The target is an ArsR family transcriptional regulator from Pseudomonadota, possibly a single domain of it. The site spans several helices, the loops beside them and a few strand residues.

Target sequence: MKNIENLYKSASKAETKLKSLANSNRLMLLCLLQDAPKDVSSLVTASGLSQSVVSQHLAKLKEADVVTADKEGKSIIYKITDPVTLSILSSLYLAYCYPN

The binder is an antibody Fv, numbered sequentially along each chain. Its residues are marked HC (heavy chain) or LC (light chain), and unmarked residues belong to the target.

Starting design: VH: QVQLVQSGAEVKKPGSSVKVSCKASGYSFSSSSVHWVRQAPGQGLEWIGYIFPRRSYTEYNQKFKDKATITADESTNTAYMELSSLRSEDTAVYYCARSFLGLNYWGQGTLVTVSS VL: DIQMTQSPSTLSASVGDRVTITCSASSSVYYLHWYQQKPGKAPKLLIYTYNILQSGVPARFSGSGSGTEFTLTISSLQPDDFATYYCHQSYGSSYTFGQGTKVEVK

This is the structural model for those sequences.
């Protein structure tokens, strides 16, 4: 049935999205990006991760349609463009940022 | 519940400095940025800068880069903003605010009055 | 720096009115937020990321717009809504507030 095929496609997209978020370093980068767009240099400085590790994680987030990269002058600026990711981040912070 | 509690009002002379504190509770202080915003009497809001406490990463409004110094102490969950070389036009209420998907929690404000 | 211009600066309205406030940016913004402030109090976040309501904000508030032009709408003004409203953009180290729009009793 076509409705069953659409359900599996939707679940696969959701799975890809959740897998892209299932990493502490990627979640930290997203917390930095939810404040404002940033280039790789700024993310390296703020996160303390190496440039190669930051770039690798950004590539995974971009592949999952979580972030986009835009050229501004000579810099590449990353930003979160996915409303679902913003909602997940909000929920994760409510659950883990407000300890009893 | 999230709270940001700021230090009390200050009256200062021109040329002096002031350090405003912002004690956070009810959330993971190290994983959210703290912003500083001022409001002069009868005026709008003006962004000063922020700190992301985990790495002491700061960004400043260019206007305040030589005026303000933002720091954080993770052991006390407290952010600080120091203003140097105070002038009468620095008279304002200074707010700290937690940023996560916008400035979603604000301190009560600290009035700094600079008068000769 | 991105300059944010709000229109109007002051708006007189009655309870029940539909209120529209606009915010124009000098260049494309990335994150745009809306705040409400009452006299003697800290600002309160209403809407983040163009059109997402903060938890606890009444459904009569809505946001729209993209690029350089943004709108805050109050569908039916209530007595609690008389206040000053600010737009706020964030882009790198360029965080800018609009100058504010005061919504007052007609």
């Amino acid at each position: 049935m076509k409705n069953i095929e659409n359900l599996y496609k939707s679940a696969s997209k959701a799975e890809t999205k959740l897998k892209s978020l299932a990493n502490s370093n990627r979640l930290m980068l997203l917390c930095l990006l939810q404040d404002a767009p940033k280039d790789v240099s700024s993310l390296v400085t703020a996160s303390g991760l190496s440039q190669s590790v930051v770039s690798q994680h950004l590539a995974k987030l971009k592949e999952a349609d979580v972030v986009t990269a835009d050229k501004e002058g000579k810099s590449i600026i990353y930003k979160i463009t996915d409303p679902v990711t913003l909602s997940i981040l909000s929920s994760l912070y409510l659950a883990y940022c407000y300890p009893n | 519940q999230v709270q940001l509690v700021q230090s009390g009002a200050e009256v200062k002379k021109p040329g002096s400095s002031v350090k405003v504190s912002c004690k956070a509770s009810g959330y993971s202080f190290s994983s959210s940025s703290v912003h500083w915003v001022r409001q002069a009497p009868g005026q709008g809001l003006e962004w000063i800068g922020y700190i992301f406490p985990r790495r002491s990463y700061t960004e400043y409004n260019q206007k305040f880069k030589d005026k303000a110094t933002i720091t954080a102490d993770e052991s006390t969950n407290t952010a600080y903003m120091e203003l140097s070389s105070l002038r009468s036009e620095d008279t304002a209420v200074y707010y700290c605010a937690r940023s996560f998907l916008g400035l979603n929690y604000w301190g009560q404000g600290t009035l700094v009055t600079v008068s000769s | 720096d991105i300059q944010m211009t709000q229109s109007p600066s002051t708006l007189s309205a009655s309870v029940g009115d539909r209120v529209t406030i606009t915010c124009s940016a000098s260049s494309s913004v990335y994150y745009l937020h809306w705040y409400q402030q009452k006299p003697g109090k800290a600002p309160k976040l209403l809407i983040y990321t163009y059109n997402i309501l903060q938890s606890g904000v009444p459904a009569r508030f809505s946001g729209s717009g993209s690029g350089t032009e943004f709108t805050l709408t109050i569908s039916s003004l209530q007595p609690d809504d008389f206040a000053t409203y600010y737009c706020h953009q964030s882009y790198g180290s360029s965080y800018t507030f609009g100058q504010g729009t005061k919504v007052e009793v007609k």

All structures and binding effects here are computed rather than measured. Each trial modifies, and is compared with, the parent sequence, meaning the best design so far.

## Trial 1

What do HC S31L and S33F do in CDR-H1, where the first serine grazes Y93 and the second hydrogen-bonds to D35?

The pair is predicted to be beneficial and becomes the parent sequence. HC L31 brushes M28 and C31, while HC F33 packs against L32, D35 and K38. LC Y95 gains a hydrogen bond to D35, so the design probably buries more surface while keeping that acid satisfied.

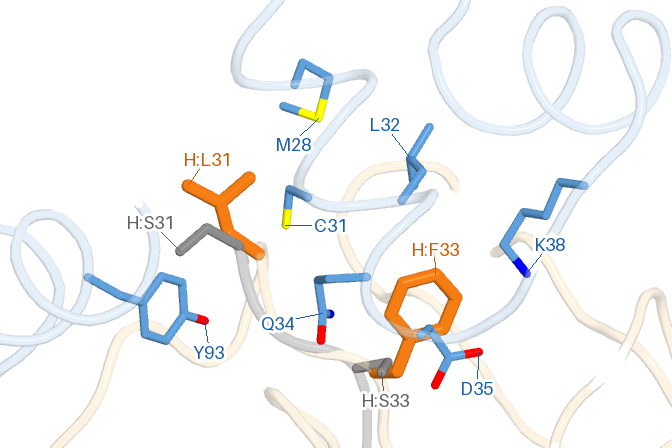
HC S33F and S31L near target L32, D35 and K38, with old side chains gray, new ones orange and target residues blue. Each close-up shows one of several predicted models, with close polar atoms joined by dashes; a bond that most other predictions lack is treated as absent in the text.

## Trial 2

How do HC G26D, F33Y and F100Y fare? The glycine skims Y98 and P99, HC F33 covers L32, D35 and K38, and HC F100 lies against Q34, L89, S90 and Y93.

Predicted affinity decreases. HC D26 meets P99, HC Y33 keeps the same neighbors, and HC Y100 hydrogen-bonds to the L89 and S90 backbone. HC L101 loses its backbone bond to Q34, suggesting that CDR-H3 shifts to fit the hydroxyl.

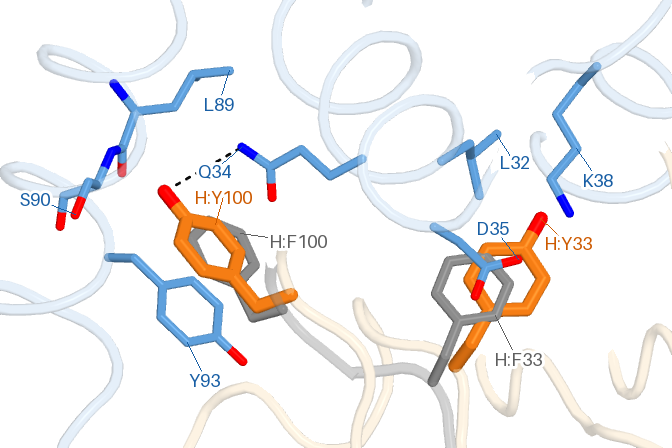
HC F100Y and F33Y beside target L32, D35, L89 and S90.

## Trial 3

HC R55 rests on A46 and G48. LC Y31 lies along Q34 to P37 and K79, bonding to the L33 and I80 backbone. What follows from HC R55N with LC Y31M?

The combination is computed to be unfavorable. HC N55 bonds to the A46 backbone, but LC M31 reaches only L86. Although LC Y30 takes over the backbone bonds, methionine probably cannot replace the ring's broad packing.

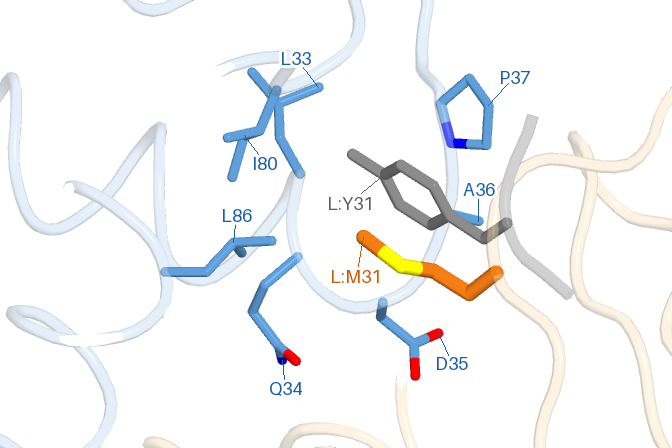
LC Y31M with target L33 to P37, I80 and L86.

## Trial 4

What about HC S28P, at a backbone hydrogen bond with C97, together with HC F100L, at the ring contacting Q34, L89, S90 and Y93?

This is predicted to be deleterious. Proline, which has no amide hydrogen, trades the bond for packing on C97 and P99. HC L100 keeps only Q34 and Y93, so it may underfill the space.

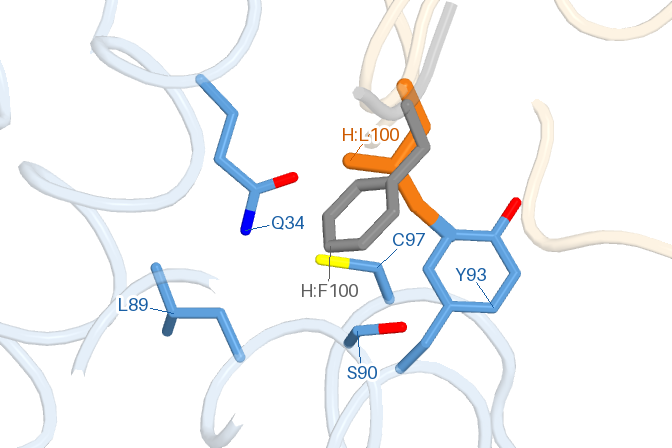
HC F100L near target Q34, L89, S90 and Y93.

## Trial 5

HC S28 pairs with the C97 backbone, and LC T49 touches L86. Do HC S28G and LC T49V matter?

They are predicted to be neutral, and the parent sequence stays. Both contacts persist, plausibly because a backbone bond needs no side chain and valine resembles threonine in shape.

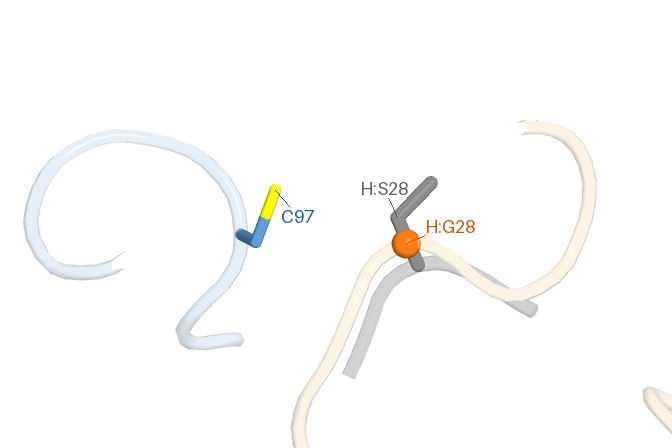
HC S28G next to target C97.

## Trial 6

What happens with HC Y57P, HC F100V and LC Y30T? The first ring covers S42, T45 and A46, the second spans Q34, L89, S90 and Y93, and the third touches P37 and K79 and bonds to E72.

Predicted affinity decreases. HC P57 loses S42, HC V100 retains only Y93, and LC T30 only K79. Smaller side chains likely leave gaps, though no one substitution can be blamed.

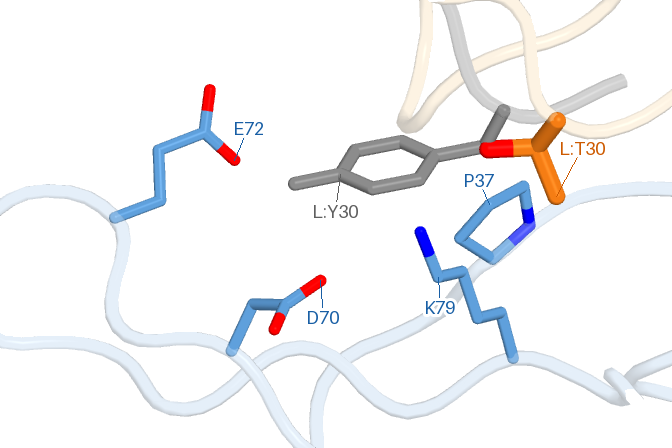
LC Y30T with target P37, E72 and K79.

## Trial 7

How does HC S28P fare alongside HC S99A, given that these serines hydrogen-bond to the C97 backbone and to D35, respectively?

The result is computed to be unfavorable. HC P28 packs on C97, HC A99 hardly reaches Q34 and D35, and both bonds disappear. Depriving a partly buried acid of a hydroxyl partner may be costly, as may proline's rigidity.

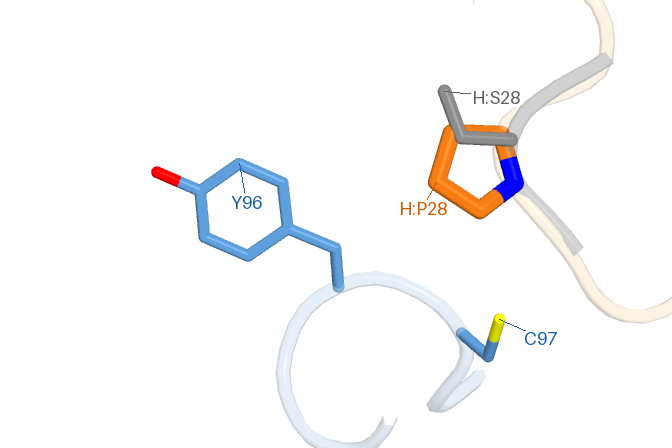
HC S28P beside target Y96 and C97.

## Trial 8

What comes of HC G26V and L101V with LC Y30N and S90P? HC G26 skims Y98 and P99, and HC L101 bonds to Q34 and touches S90. LC Y30 engages P37, E72 and K79, while LC S90 touches A36 and bonds to the D35 backbone.

The set is predicted to be strongly deleterious. HC V26 grazes P99, and HC V101 holds Q34 but loses S90. LC N30 keeps only P37, and LC P90 forfeits the hydrogen bond, which probably loosens the light chain's grip on this loop.

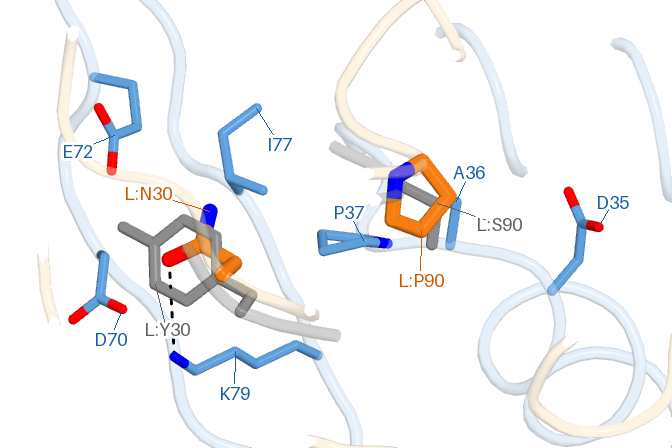
LC Y30N and S90P around target D35, A36, P37 and E72.

## Trial 9

HC S32 lightly touches Y93, HC F33 covers L32, D35 and K38, and HC R55 meets A46 and G48. What is the effect of HC S32I, F33E and R55N?

Predicted affinity decreases sharply. No reliable bound arrangement emerges, so there are no contacts to explain it. One possibility is repulsion between HC E33 and D35.

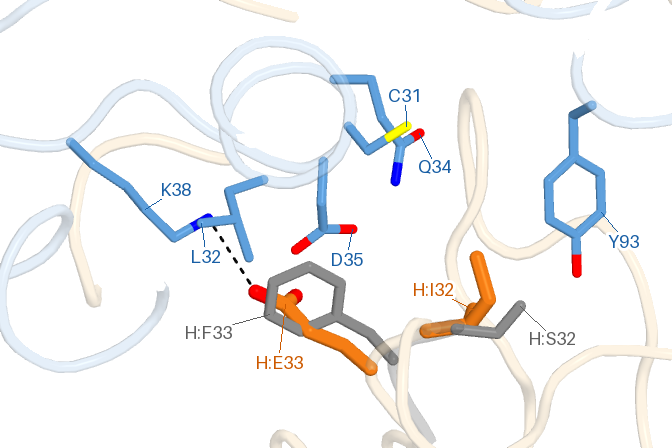
HC F33E and S32I with target L32, D35, K38 and Y93.

## Trial 10

What if HC F33K, at the ring over L32, D35 and K38, accompanies HC F52L, at the ring over M28 and L32?

This is computed to be highly unfavorable. The model cannot place the binder with confidence. Lysine could in principle pair with D35, but removing both rings from L32 may matter more.

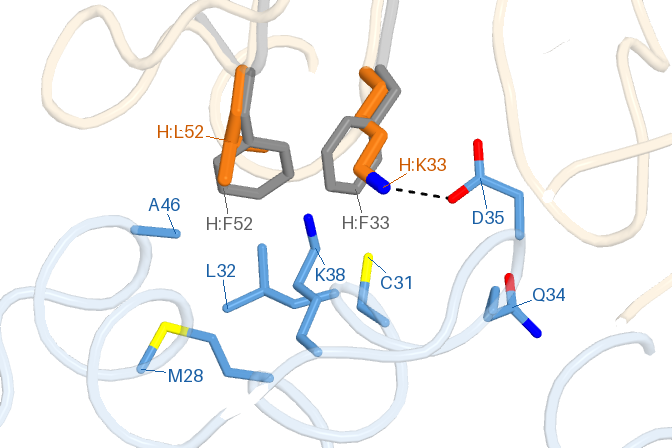
HC F33K and F52L near target M28, L32, D35 and K38.

## Trial 11

In CDR-H2, HC R54 has no stable contact, HC R55 touches A46 and G48, and HC Y57 covers S42, T45 and A46. How do HC R54Y, R55Q and Y57F perform?

Predicted affinity increases, making this the parent sequence. HC Y54 packs against M28, while HC Q55 and F57 preserve the earlier contacts. Added hydrophobic contact and less charge over an uncharged patch could both contribute.

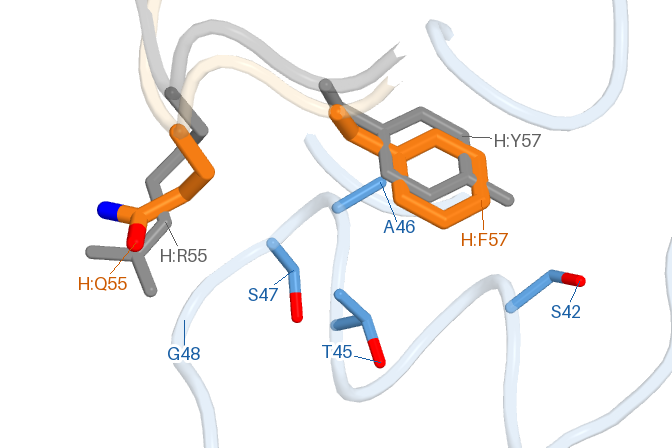
HC R55Q and Y57F with target S42 and T45 to G48.

## Trial 12

What do HC Y27W and L101D bring? The tyrosine grazes Y93 and C97 to P99, and the leucine touches S90 and bonds through its backbone to Q34.

They are predicted to be deleterious. HC W27 adds no contact. HC D101 bonds to S90 but loses Q34, and burying its charge probably costs more than the new bond returns.

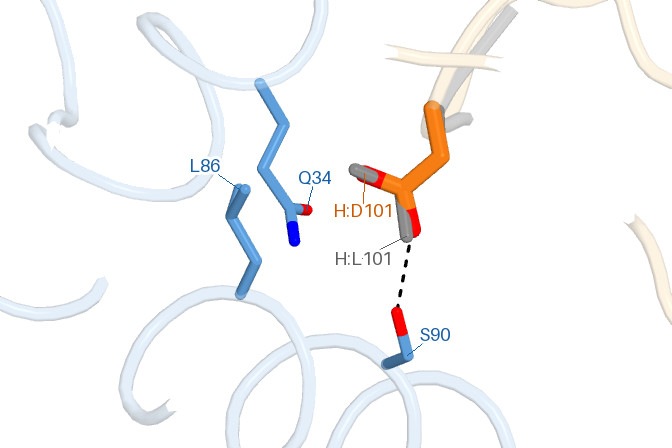
HC L101D beside target Q34, L86 and S90.

## Trial 13

HC H35 hydrogen-bonds to D35, HC F57 covers S42, T45 and A46, and HC R98 bonds to and packs on Y93. Where do HC H35R, F57I and R98V lead?

Predicted affinity decreases steeply. HC R35 forms a salt bridge with D35, but HC I57 loses S42 and HC V98 only skims Y98. Neighboring rings lose contact with K38 and A46, hinting that the bulky arginine crowds the center.

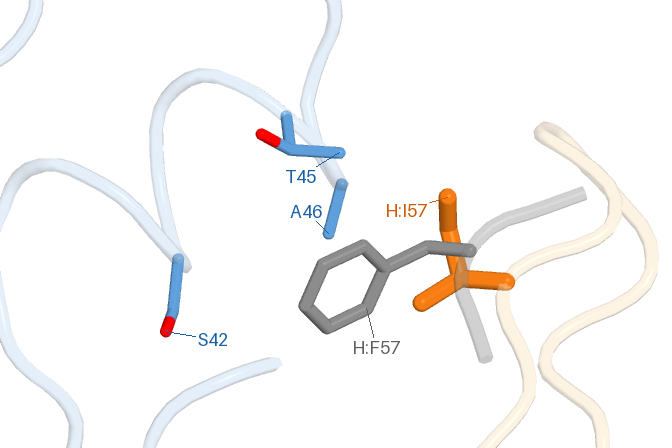
HC F57I near target S42, T45 and A46.

## Trial 14

What about HC F33P, S99Y and L101S? The old residues respectively cover L32, D35 and K38, hydrogen-bond to D35, and engage Q34 and S90.

The trio is computed to be very unfavorable. With no dependable model of the complex, the cause is uncertain, though all three substitutions reshape the surroundings of Q34 and D35.

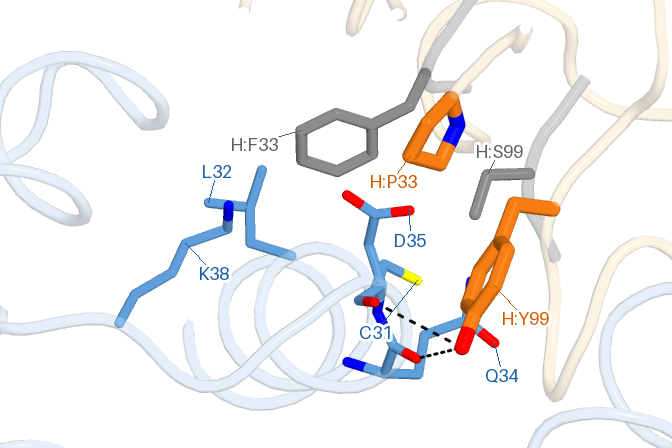
HC F33P and S99Y with target L32, Q34, D35 and K38.

## Trial 15

HC L31 packs on M28, HC F57 spans S42, T45 and A46, and HC Y105 brushes Y98. What results from HC L31F, F57R and Y105N?

The change is predicted to be strongly deleterious. HC F31 keeps M28, HC R57 retains only T45, and HC N105 has no steady partner. HC F52 and Q55 also leave A46, suggesting that CDR-H2 needs a ring to stay seated on this helix.

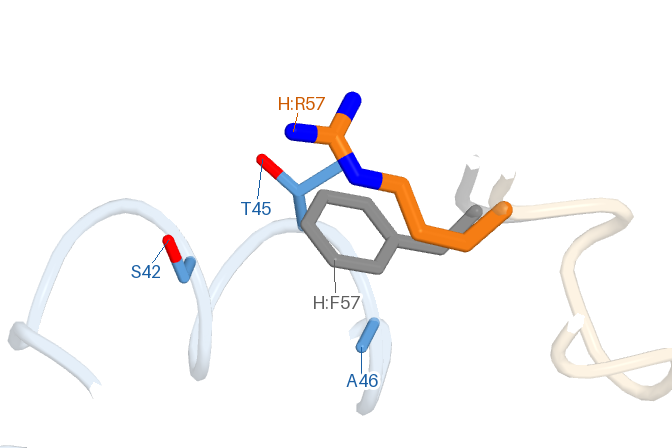
HC F57R beside target S42, T45 and A46.

## Trial 16

How do HC S28F and R98S combine with LC Y91S and G92I? HC S28 and LC G92 make backbone bonds with C97 and P37, respectively, and HC R98 bonds to Y93. LC Y91 touches P37 and I77 and bonds to E72.

The combination is computed to be favorable and becomes the parent sequence. HC S98 and LC S91 make little or no contact, but HC F28 packs on C97 and LC I92 on P37, K38 and I77. New nonpolar packing seems to outweigh the lost hydrogen bonds, though individual contributions remain unresolved.

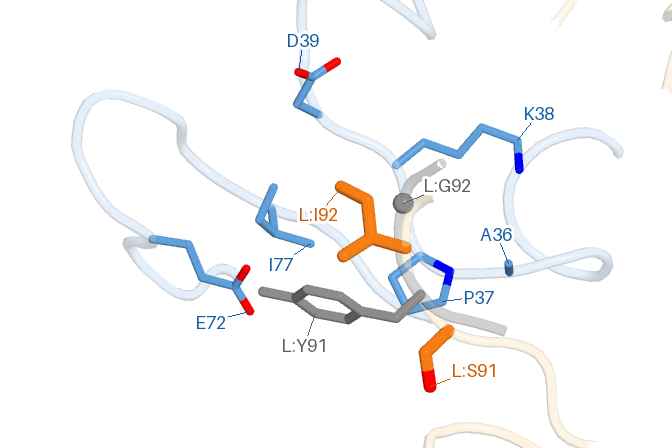
LC G92I and Y91S around target P37, K38, E72 and I77.

## Trial 17

What follows from HC Y27F and F100I with LC Y48L and Y95K? HC Y27 skims C97 and P99, and HC F100 spans Q34, L89, S90 and Y93. LC Y48, in the framework, grazes S90, while LC Y95 bonds to D35 and K38 and touches A36.

Predicted affinity decreases greatly. HC F27 and I100 reach Y98, but the isoleucine leaves L89 and S90, and LC L48 has no stable contact. LC K95 forms a salt bridge with D35, which apparently cannot offset the lost ring packing and K38 bond.

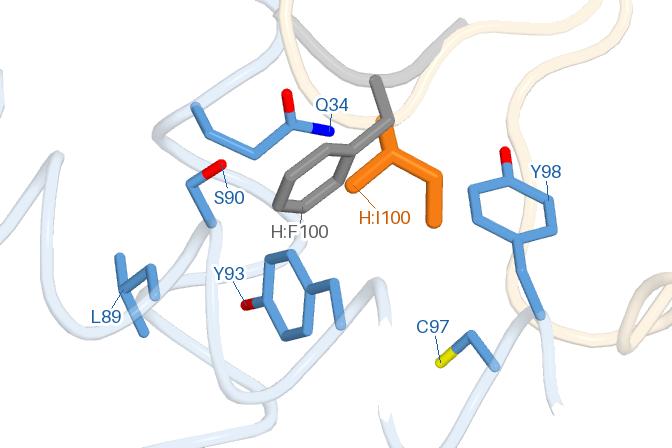
HC F100I with target Q34, L89, S90, Y93 and Y98.

## The best design

The design from trial 16, which also carries the substitutions of trials 1 and 11, is best overall. It has a confidently modelled interface and far higher predicted affinity than the start.

Final design: VH: QVQLVQSGAEVKKPGSSVKVSCKASGYFFSLSFVHWVRQAPGQGLEWIGYIFPYQSFTEYNQKFKDKATITADESTNTAYMELSSLRSEDTAVYYCASSFLGLNYWGQGTLVTVSS VL: DIQMTQSPSTLSASVGDRVTITCSASSSVYYLHWYQQKPGKAPKLLIYTYNILQSGVPARFSGSGSGTEFTLTISSLQPDDFATYYCHQSSISSYTFGQGTKVEVK

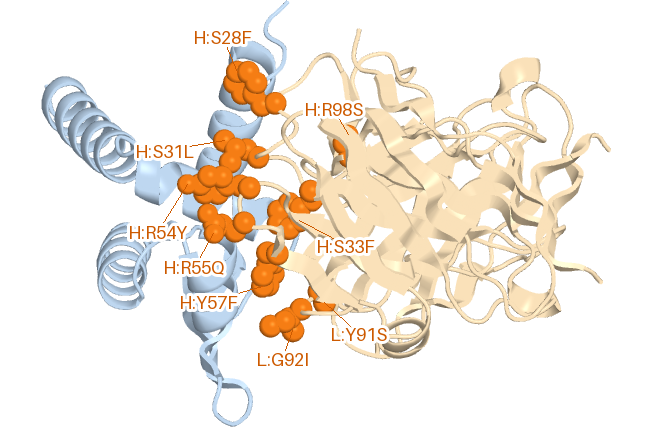
The final complex, with the target pale blue, the binder pale orange and side chains that differ from the start as orange spheres.

## What this target wants

Since every trial combines substitutions, these preferences are inferences. The predictions favor neutral hydrogen-bond donors around D35, supplied by HC H35, HC S99, LC S90 and LC Y95. They favor aromatic rings around that center: HC F33 and F52 on L32, HC F57 on S42, T45 and A46, HC F100 between Q34 and Y93, and LC Y30 and Y31 along the Q34 to P37 stretch. HC L101 contributes a backbone bond to Q34.

At the edges, they favor nonpolar packing on M28 (HC L31 and Y54), C97 (HC F28), and P37 and I77 (LC I92). They disfavor shrinking those central rings, placing proline in contact loops, and adding charge near Q34 and D35, even where a salt bridge forms.